# Designing a nanobody against a putative pterin-4-alpha-carbinolamine dehydratase

The target is a putative pterin-4-alpha-carbinolamine dehydratase from Rhodobacterales.

Target sequence: MSDILSDEARHLLLEPLLKNGWALAEGRDALVKTYKFDSFVDAFGWMTRVAMWAEKWDHHPAWRNVYKTVEVELWSHDLGGLCAQDAKLARKMDSLICQSC

Starting nanobody, numbered sequentially rather than by an antibody scheme: QVQLQESGGGSVQAGGSLKLSCAASGRLDDDYAMGWFRQAPGQDREFVATILDDGDTLYADSVKGRFTISRDNAKNTGYLQMNSLKPEDTAVYYCAATSSYDFSRLSSIDYWGQGTQVTVSS

In silico complex, binder last:
């Protein structure tokens, strides 16, 4: 589980994320996305739901919350770049945005 | 120790449908994904679809919109509904289980089934 993504894995796992608002950080092998919510409580609630999955998978995001905004950066510190678990958490973060729409 | 057994393969005319099943004997941990790969003669084994531990699904581009993966955790069984089948879908289909999200690496698969033949004739 602990390998930097191959080119094939980047096509399979990262390309859908890039089409859904994620971006690669400039000059670094990391995924970044900024989420904007209707309220602070919505932002914090979303972060809490993400945190439950991050703890289950033992894979935690680098993120900051200012009011209605959450800025996220995903990468694997021990590998110095993106691994499959980064992509998995990114997909979960997107899926948790609208649980009741 | 987990063993995977596929069923539901067979021959069908182009445009037809088949449903594959994969029964796991033994216990998969809660964080395992179940998936399907296929191998045509003379080709490498290729990814078809997976359903993750949280219920999310991923599909190869070649099968999107035609195949649907599902699982029944109570029966420890995964399913692949294959619609609008094409001769190009002819292959041996293998069930797979893994705790890895990296489906591009066959070495990341923890358990393989023995395979079931699907033949689509024009």

All structures and binding effects described here are computed, not measured.

## S104Y

Serine 104, in the nanobody's CDR3 loop, rests against the target's helical residues E8 and A9. What happens when it becomes a much larger tyrosine?

Prediction: Binding is improved, and this mutant becomes the working design. Y104 touches target A9 and L13, while binder D61 reaches target H11 and binder Y101 gains contact with target W57, including a hydrogen bond to its backbone. The ring probably covers the helix's nonpolar surface better than serine can.

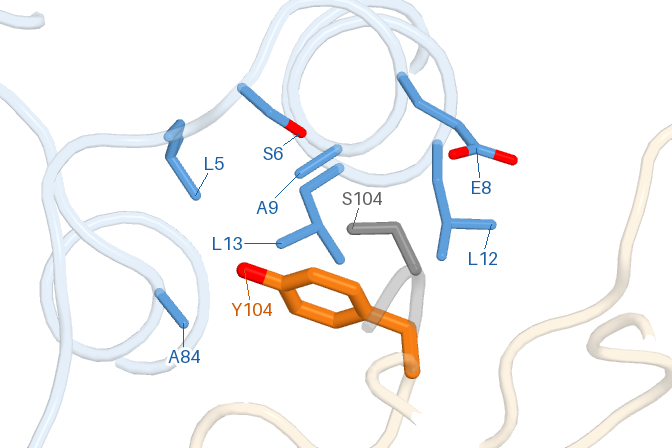
S104Y, with the old side chain in gray, the new one in orange and target residues, including E8, A9 and L13, in blue. Each close-up shows one of several predicted models, with close polar atoms joined by dashes; the discussion ignores those that don't recur across predictions.

## D102R

D102 in CDR3 touches target S2 and lies near another negative charge, target D3. How does a positive arginine fare here?

Prediction: The mutant scores far below the working design, with no reliable bound pose. Despite the apparent charge match, arginine may be too long for this spot.

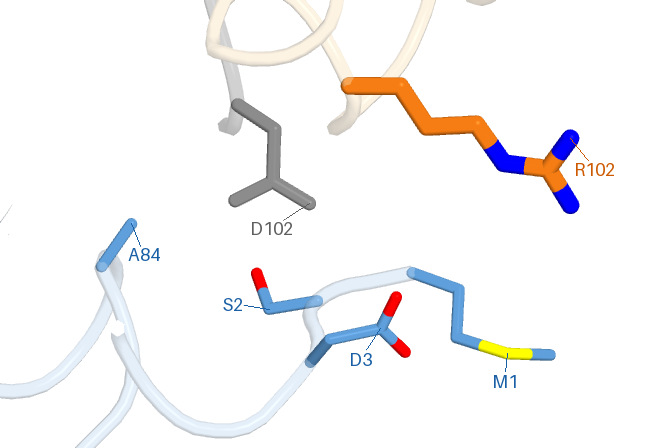
D102R overlaid on the earlier pose, beside target M1, S2, D3 and A84.

## L52F

L52 in CDR2 leans on target K88. Does an aromatic ring make a difference?

Prediction: Binding is essentially unchanged, so leucine stays. F52 meets the same lysine, suggesting that either hydrophobic side chain can serve.

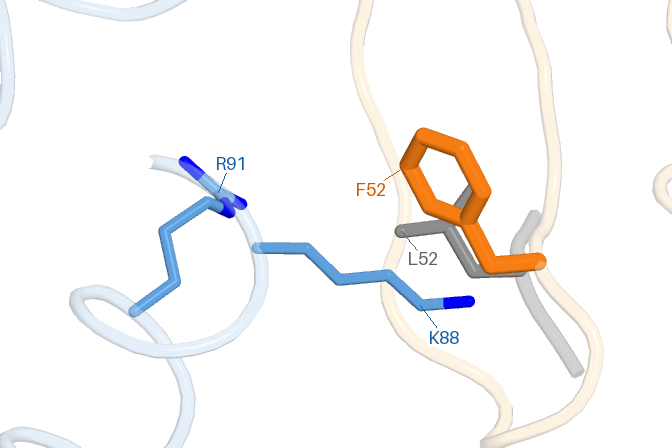
L52F near target K88 and R91.

## Y101T

Y101 in CDR3 hydrogen-bonds to the backbone of target W57 and touches target W57, Q85 and K88. What does a small threonine do in its place?

Prediction: The mutant ranks about level and is not kept. T101 still touches Q85 and forms a hydrogen bond to target S2, which may offset the loss of the ring's contacts.

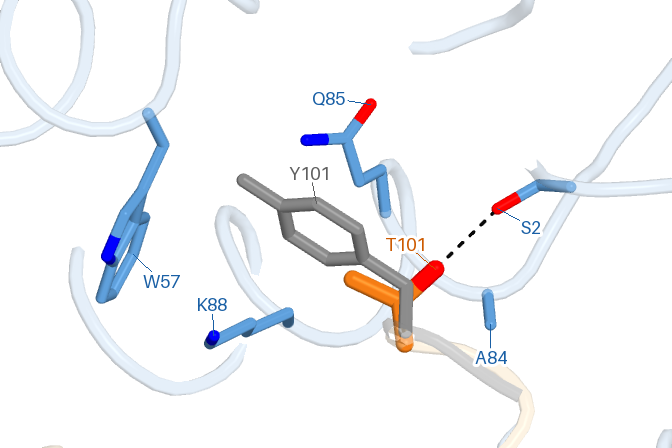
Y101T among target S2, W57, Q85 and K88.

## D31F, L52F, S100N and S108L

Of these binder residues, L52 touches target K88 and S100 in CDR3 grazes target M1. D31 in CDR1 and S108 in CDR3 have no consistent partner. How do the four substitutions act together?

Prediction: Binding is improved, and all four enter the working design. F31 has no regular contact, F52 stays on K88, and N100 and L108 only brush M1.

The larger changes lie elsewhere. Target K88 trades its salt bridge with binder D53 for bridges with D54 and D56, and binder D102 gains a hydrogen bond to target S2. Binder D61 and Y101 lose touch with target H11 and K88, respectively. This rearrangement may explain the gain, but no single substitution can take the credit.

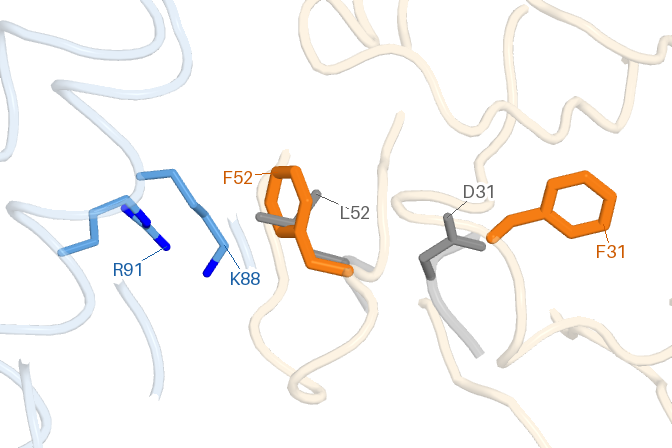
L52F and D31F, with target K88 and R91.

## Y32D and D102P

Y32 in CDR1 lies against target W57, while binder D102 hydrogen-bonds to target S2 and the backbone of D3. What follows when they become aspartate and proline?

Prediction: The pair ranks far lower and yields no convincing complex. Proline cannot reproduce aspartate's side-chain hydrogen bonds, and D32 offers tryptophan no ring to rest on, so either could be responsible.

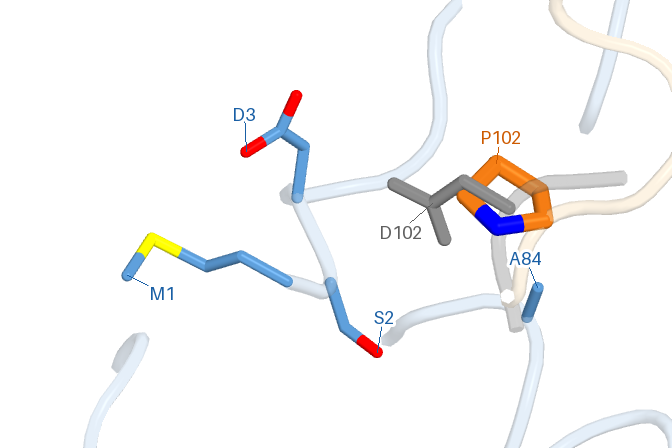
D102P beside target M1, S2, D3 and A84.

## R105N

R105 in CDR3 donates a hydrogen bond to the backbone of target I4. Does swapping it for a shorter, neutral asparagine matter?

Prediction: Binding hardly changes, and the working design stays as it is. N105 has no lasting target contact, and binder D102 now sits near the like charge of target D3. The arginine's bond appears dispensable.

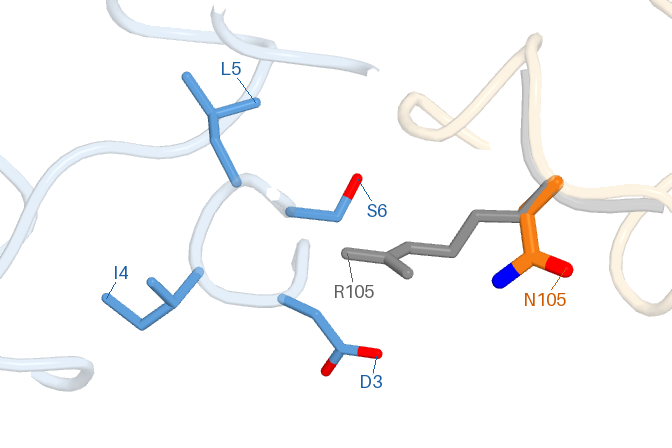
R105N alongside target D3, I4, L5 and S6.

## Y101I

Binder Y101 now touches target Q85 and still bonds to the backbone of target W57. How does a branched, nonpolar isoleucine compare?

Prediction: Binding is sharply reduced. I101 contacts target S2, A84 and Q85. Target K88 switches from binder D54 and D56 back to D53, and binder R105 leaves target I4 for a salt bridge with D3. Since threonine is tolerated, albeit in an earlier design, the missing hydroxyl may matter more than the missing ring.

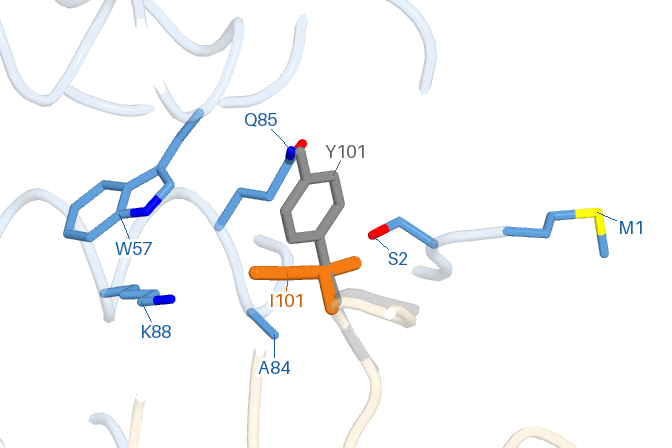
Y101I among target S2, W57, A84 and Q85.

## D54I

D54 in CDR2 forms salt bridges with target K88 and K92 and nestles against target W53 and W57. Which way does isoleucine tip this mixed environment?

Prediction: The mutant falls far below the working design and cannot be placed on the target with confidence. Isoleucine might suit tryptophans, but pairing with the lysines is probably this position's more important job.

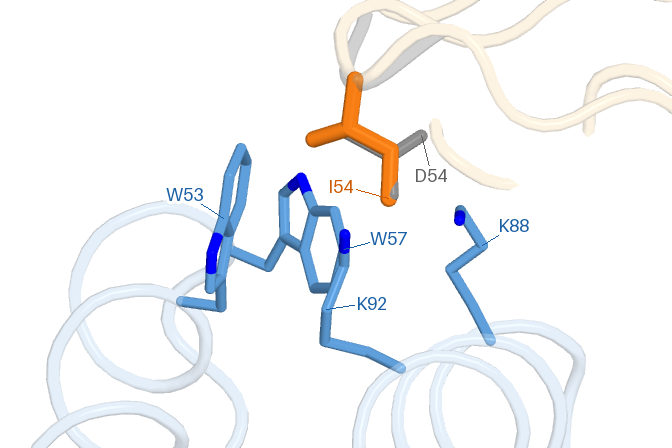
D54I overlaid on the earlier pose, with target W53, W57, K88 and K92.

## Y104E

In the working design, Y104 sits against target L5 and A9. What is the effect of glutamate here?

Prediction: Binding is greatly reduced, and no dependable pose emerges. A charged group is costly to bury against nonpolar residues, and nearby target E8 may repel it.

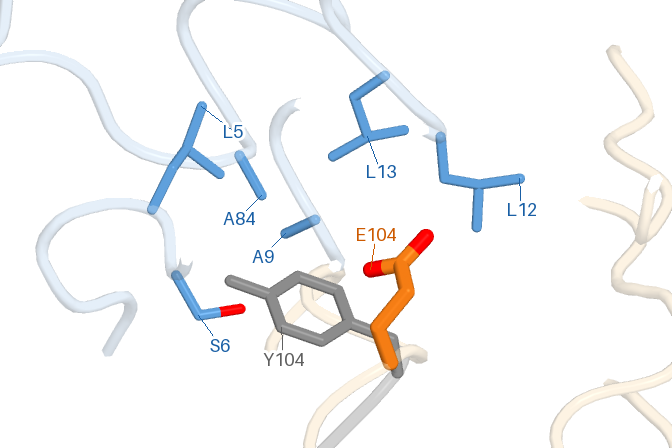
Y104E facing target L5, A9, L12 and L13.

## L58Y

L58 in CDR2 meets another leucine, target L12. How does the interface respond to tyrosine?

Prediction: This mutant ranks much lower, with its position on the target uncertain. A longer, rigid ring with a polar tip may not fit where the two leucines meet.

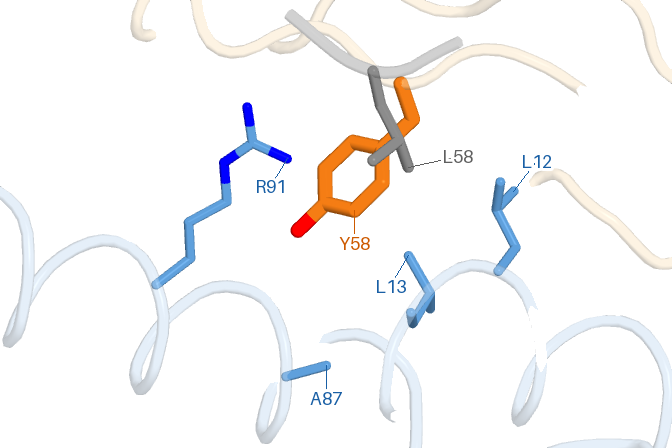
L58Y near target L12, L13, A87 and R91.

## Y104L

Binder Y104 covers target L5 and A9 with an aromatic ring. What if the side chain is leucine, hydrophobic but smaller?

Prediction: Binding is reduced, so tyrosine stays. L104 contacts target E8, A9 and L12, while binder D102 loses its hydrogen bonds to target S2 and D3. Hydrophobicity alone seems insufficient, perhaps because tyrosine's shape also helps position the loop.

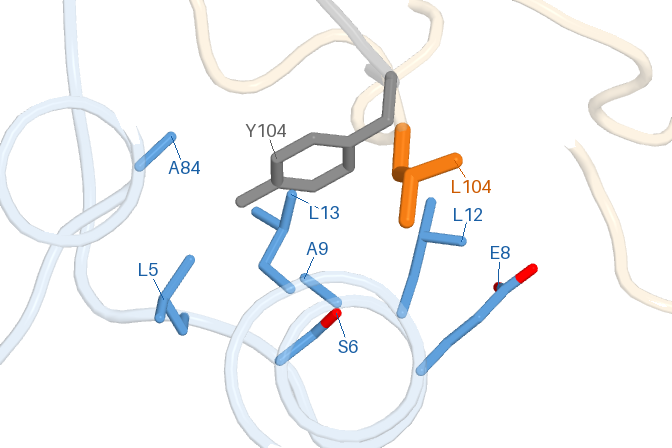
Y104L with target L5, E8, A9 and L12.

## F52Y and Y104W

Binder F52 rests on target K88, and binder Y104 on target L5 and A9. What comes of enlarging both aromatics?

Prediction: The mutant scores far below the working design. Y52 remains on K88, and W104 touches target A9, L13 and A84. Target L13 gains binder L58 but loses F103, and binder D102 no longer hydrogen-bonds to target S2. Tryptophan may crowd its loop neighbors, though the hydroxyl at 52 could also contribute.

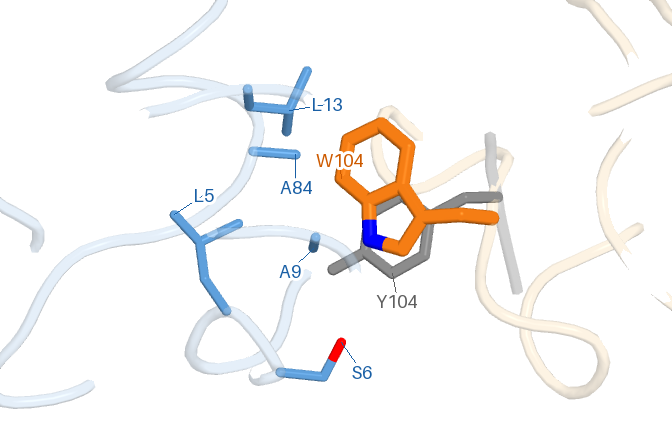
Y104W beside target L5, A9, L13 and A84.

## Y32Q, T57I, L58K and Y101D

Binder Y32 and Y101 both engage target W57, binder L58 touches target L12, and the backbone of T57 in CDR2 hydrogen-bonds to target R91. Where does a mutant replacing all four land?

Prediction: It ranks far lower, without a credible bound arrangement. Removing two rings and putting a charge beside L12 are plausible causes, but their effects cannot be separated.

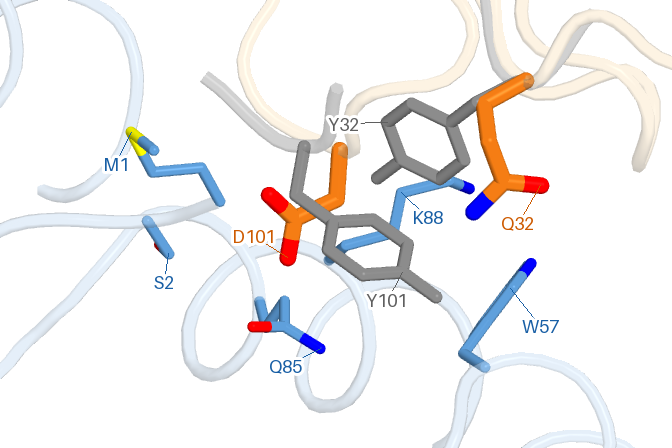
Y101D and Y32Q overlaid on the earlier pose, near target S2, W57, Q85 and K88.

## L108P

L108 in CDR3 makes only glancing contact with target M1. What does a backbone-constraining proline do here?

Prediction: Binding stays about the same, and leucine is retained. P108 has no persistent target contact, and there is probably little to lose at this edge of the interface.

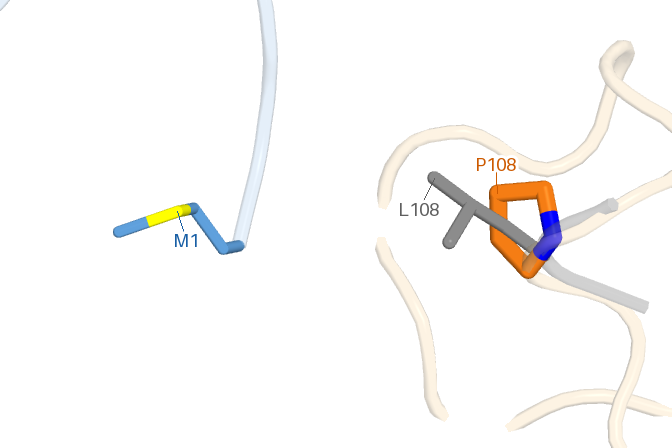
L108P with target M1.

## T57N

Binder T57 holds target R91 through a backbone hydrogen bond. Does changing its side chain to asparagine have any effect?

Prediction: The mutant scores above the working design and replaces it. N57 makes the same backbone bond, so the contacts do not explain the gain.

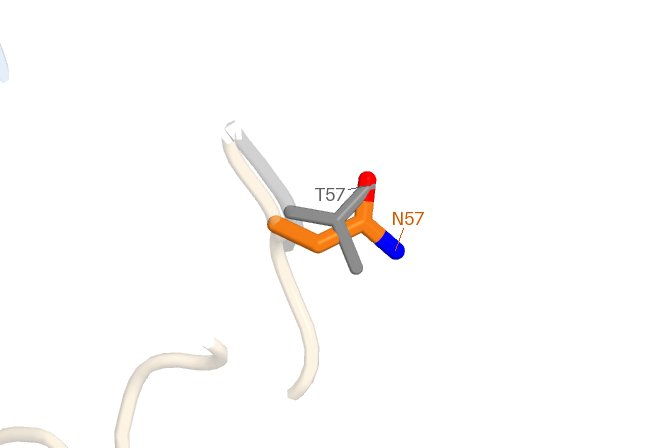
T57N, with no target residue close enough to be drawn.

## D53T, Y101M, D102Y and Y104I

Binder D53 hydrogen-bonds to target W57, binder Y101 to target M1 and W57, and binder D102 to target S2 and D3. Binder Y104 lies on target L5 and A9. How does a less polar set perform?

Prediction: Binding is strongly reduced, and the pose is unresolved. Losing several hydrogen-bonding groups along with the ring at 104 may be too much, though no individual cause is isolated.

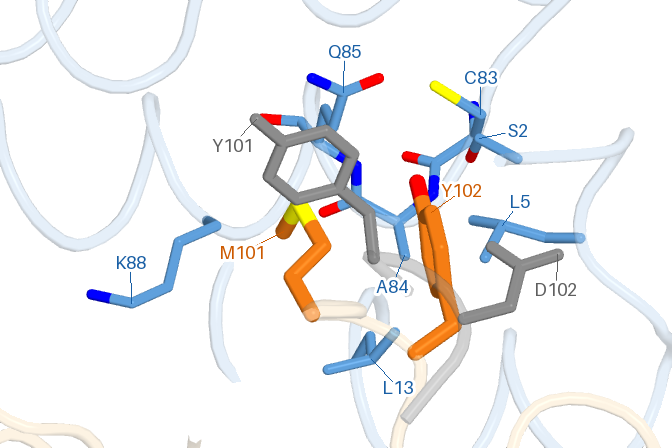
Y101M and D102Y overlaid on the earlier pose, among target S2, L5, A84, Q85 and K88.

## F31D and R105N

F31 in CDR1 has no regular partner, while binder R105 bonds to the backbone of target I4. What happens when 31 returns to aspartate and 105 becomes asparagine?

Prediction: The mutant ranks higher and becomes the working design. The nanobody shifts on the target: D31 forms a salt bridge with target K88 and a hydrogen bond to target W57, while N105 only skims target D3. Binder F52 and D54 now engage target R91, and the backbone of binder S99 bonds to K88. Binder Y32 loses its packing against W57, and D53 its hydrogen bond.

R105N alone is neutral in an earlier design, which points toward D31. Yet that aspartate lacks a steady partner before D31F, so the gain may depend on the combination.

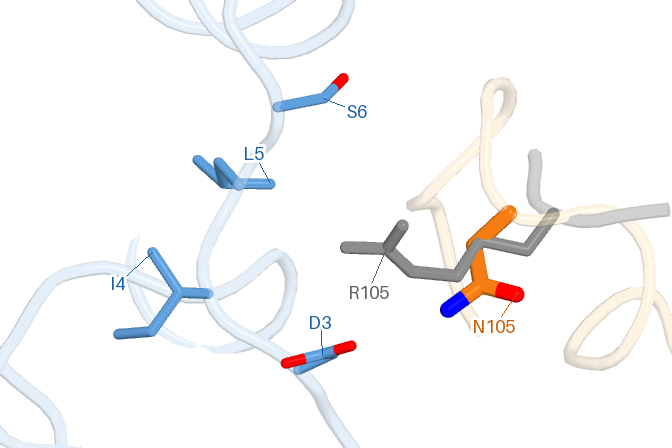
R105N near target D3, I4, L5 and S6.

## What this target wants from a binder

The best design carries L52F, T57N, S100N, S104Y, R105N and S108L. It ranks far above the start, and its interface is predicted with confidence.

Final sequence: QVQLQESGGGSVQAGGSLKLSCAASGRLDDDYAMGWFRQAPGQDREFVATIFDDGDNLYADSVKGRFTISRDNAKNTGYLQMNSLKPEDTAVYYCAATSNYDFYNLSLIDYWGQGTQVTVSS

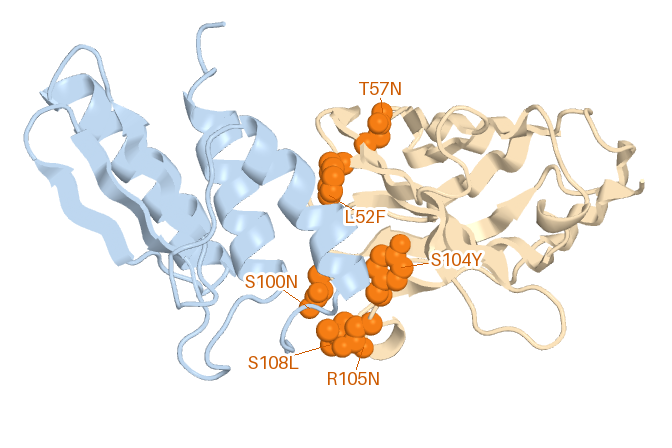
The final complex, with the target in pale blue, the binder in pale orange and side chains that differ from the start as orange spheres.

The predictions favor hydrophobic cover for the target helix bearing A9, L12 and L13, supplied by binder F47, L58, F103 and Y104. Tyrosine is the best residue tried at 104, whereas leucine does far better than tyrosine at 58.

They also favor acidic side chains opposite the target's basic ones: binder D30 pairs with target K56, D31 with K88, and D54 and D56 with R91. In CDR3, the preference is for aspartate at 102 and apparently a hydroxyl-bearing residue at 101. Asparagine helps at 57 for unclear reasons, while 52, 105 and 108 tolerate the single substitutions tried.

The changes to avoid, as modelled, are glutamate or leucine at 104, tyrosine at 58, isoleucine at 54 or 101, and arginine at 102. Mutants that replace several established polar and aromatic contacts at once also rank far lower.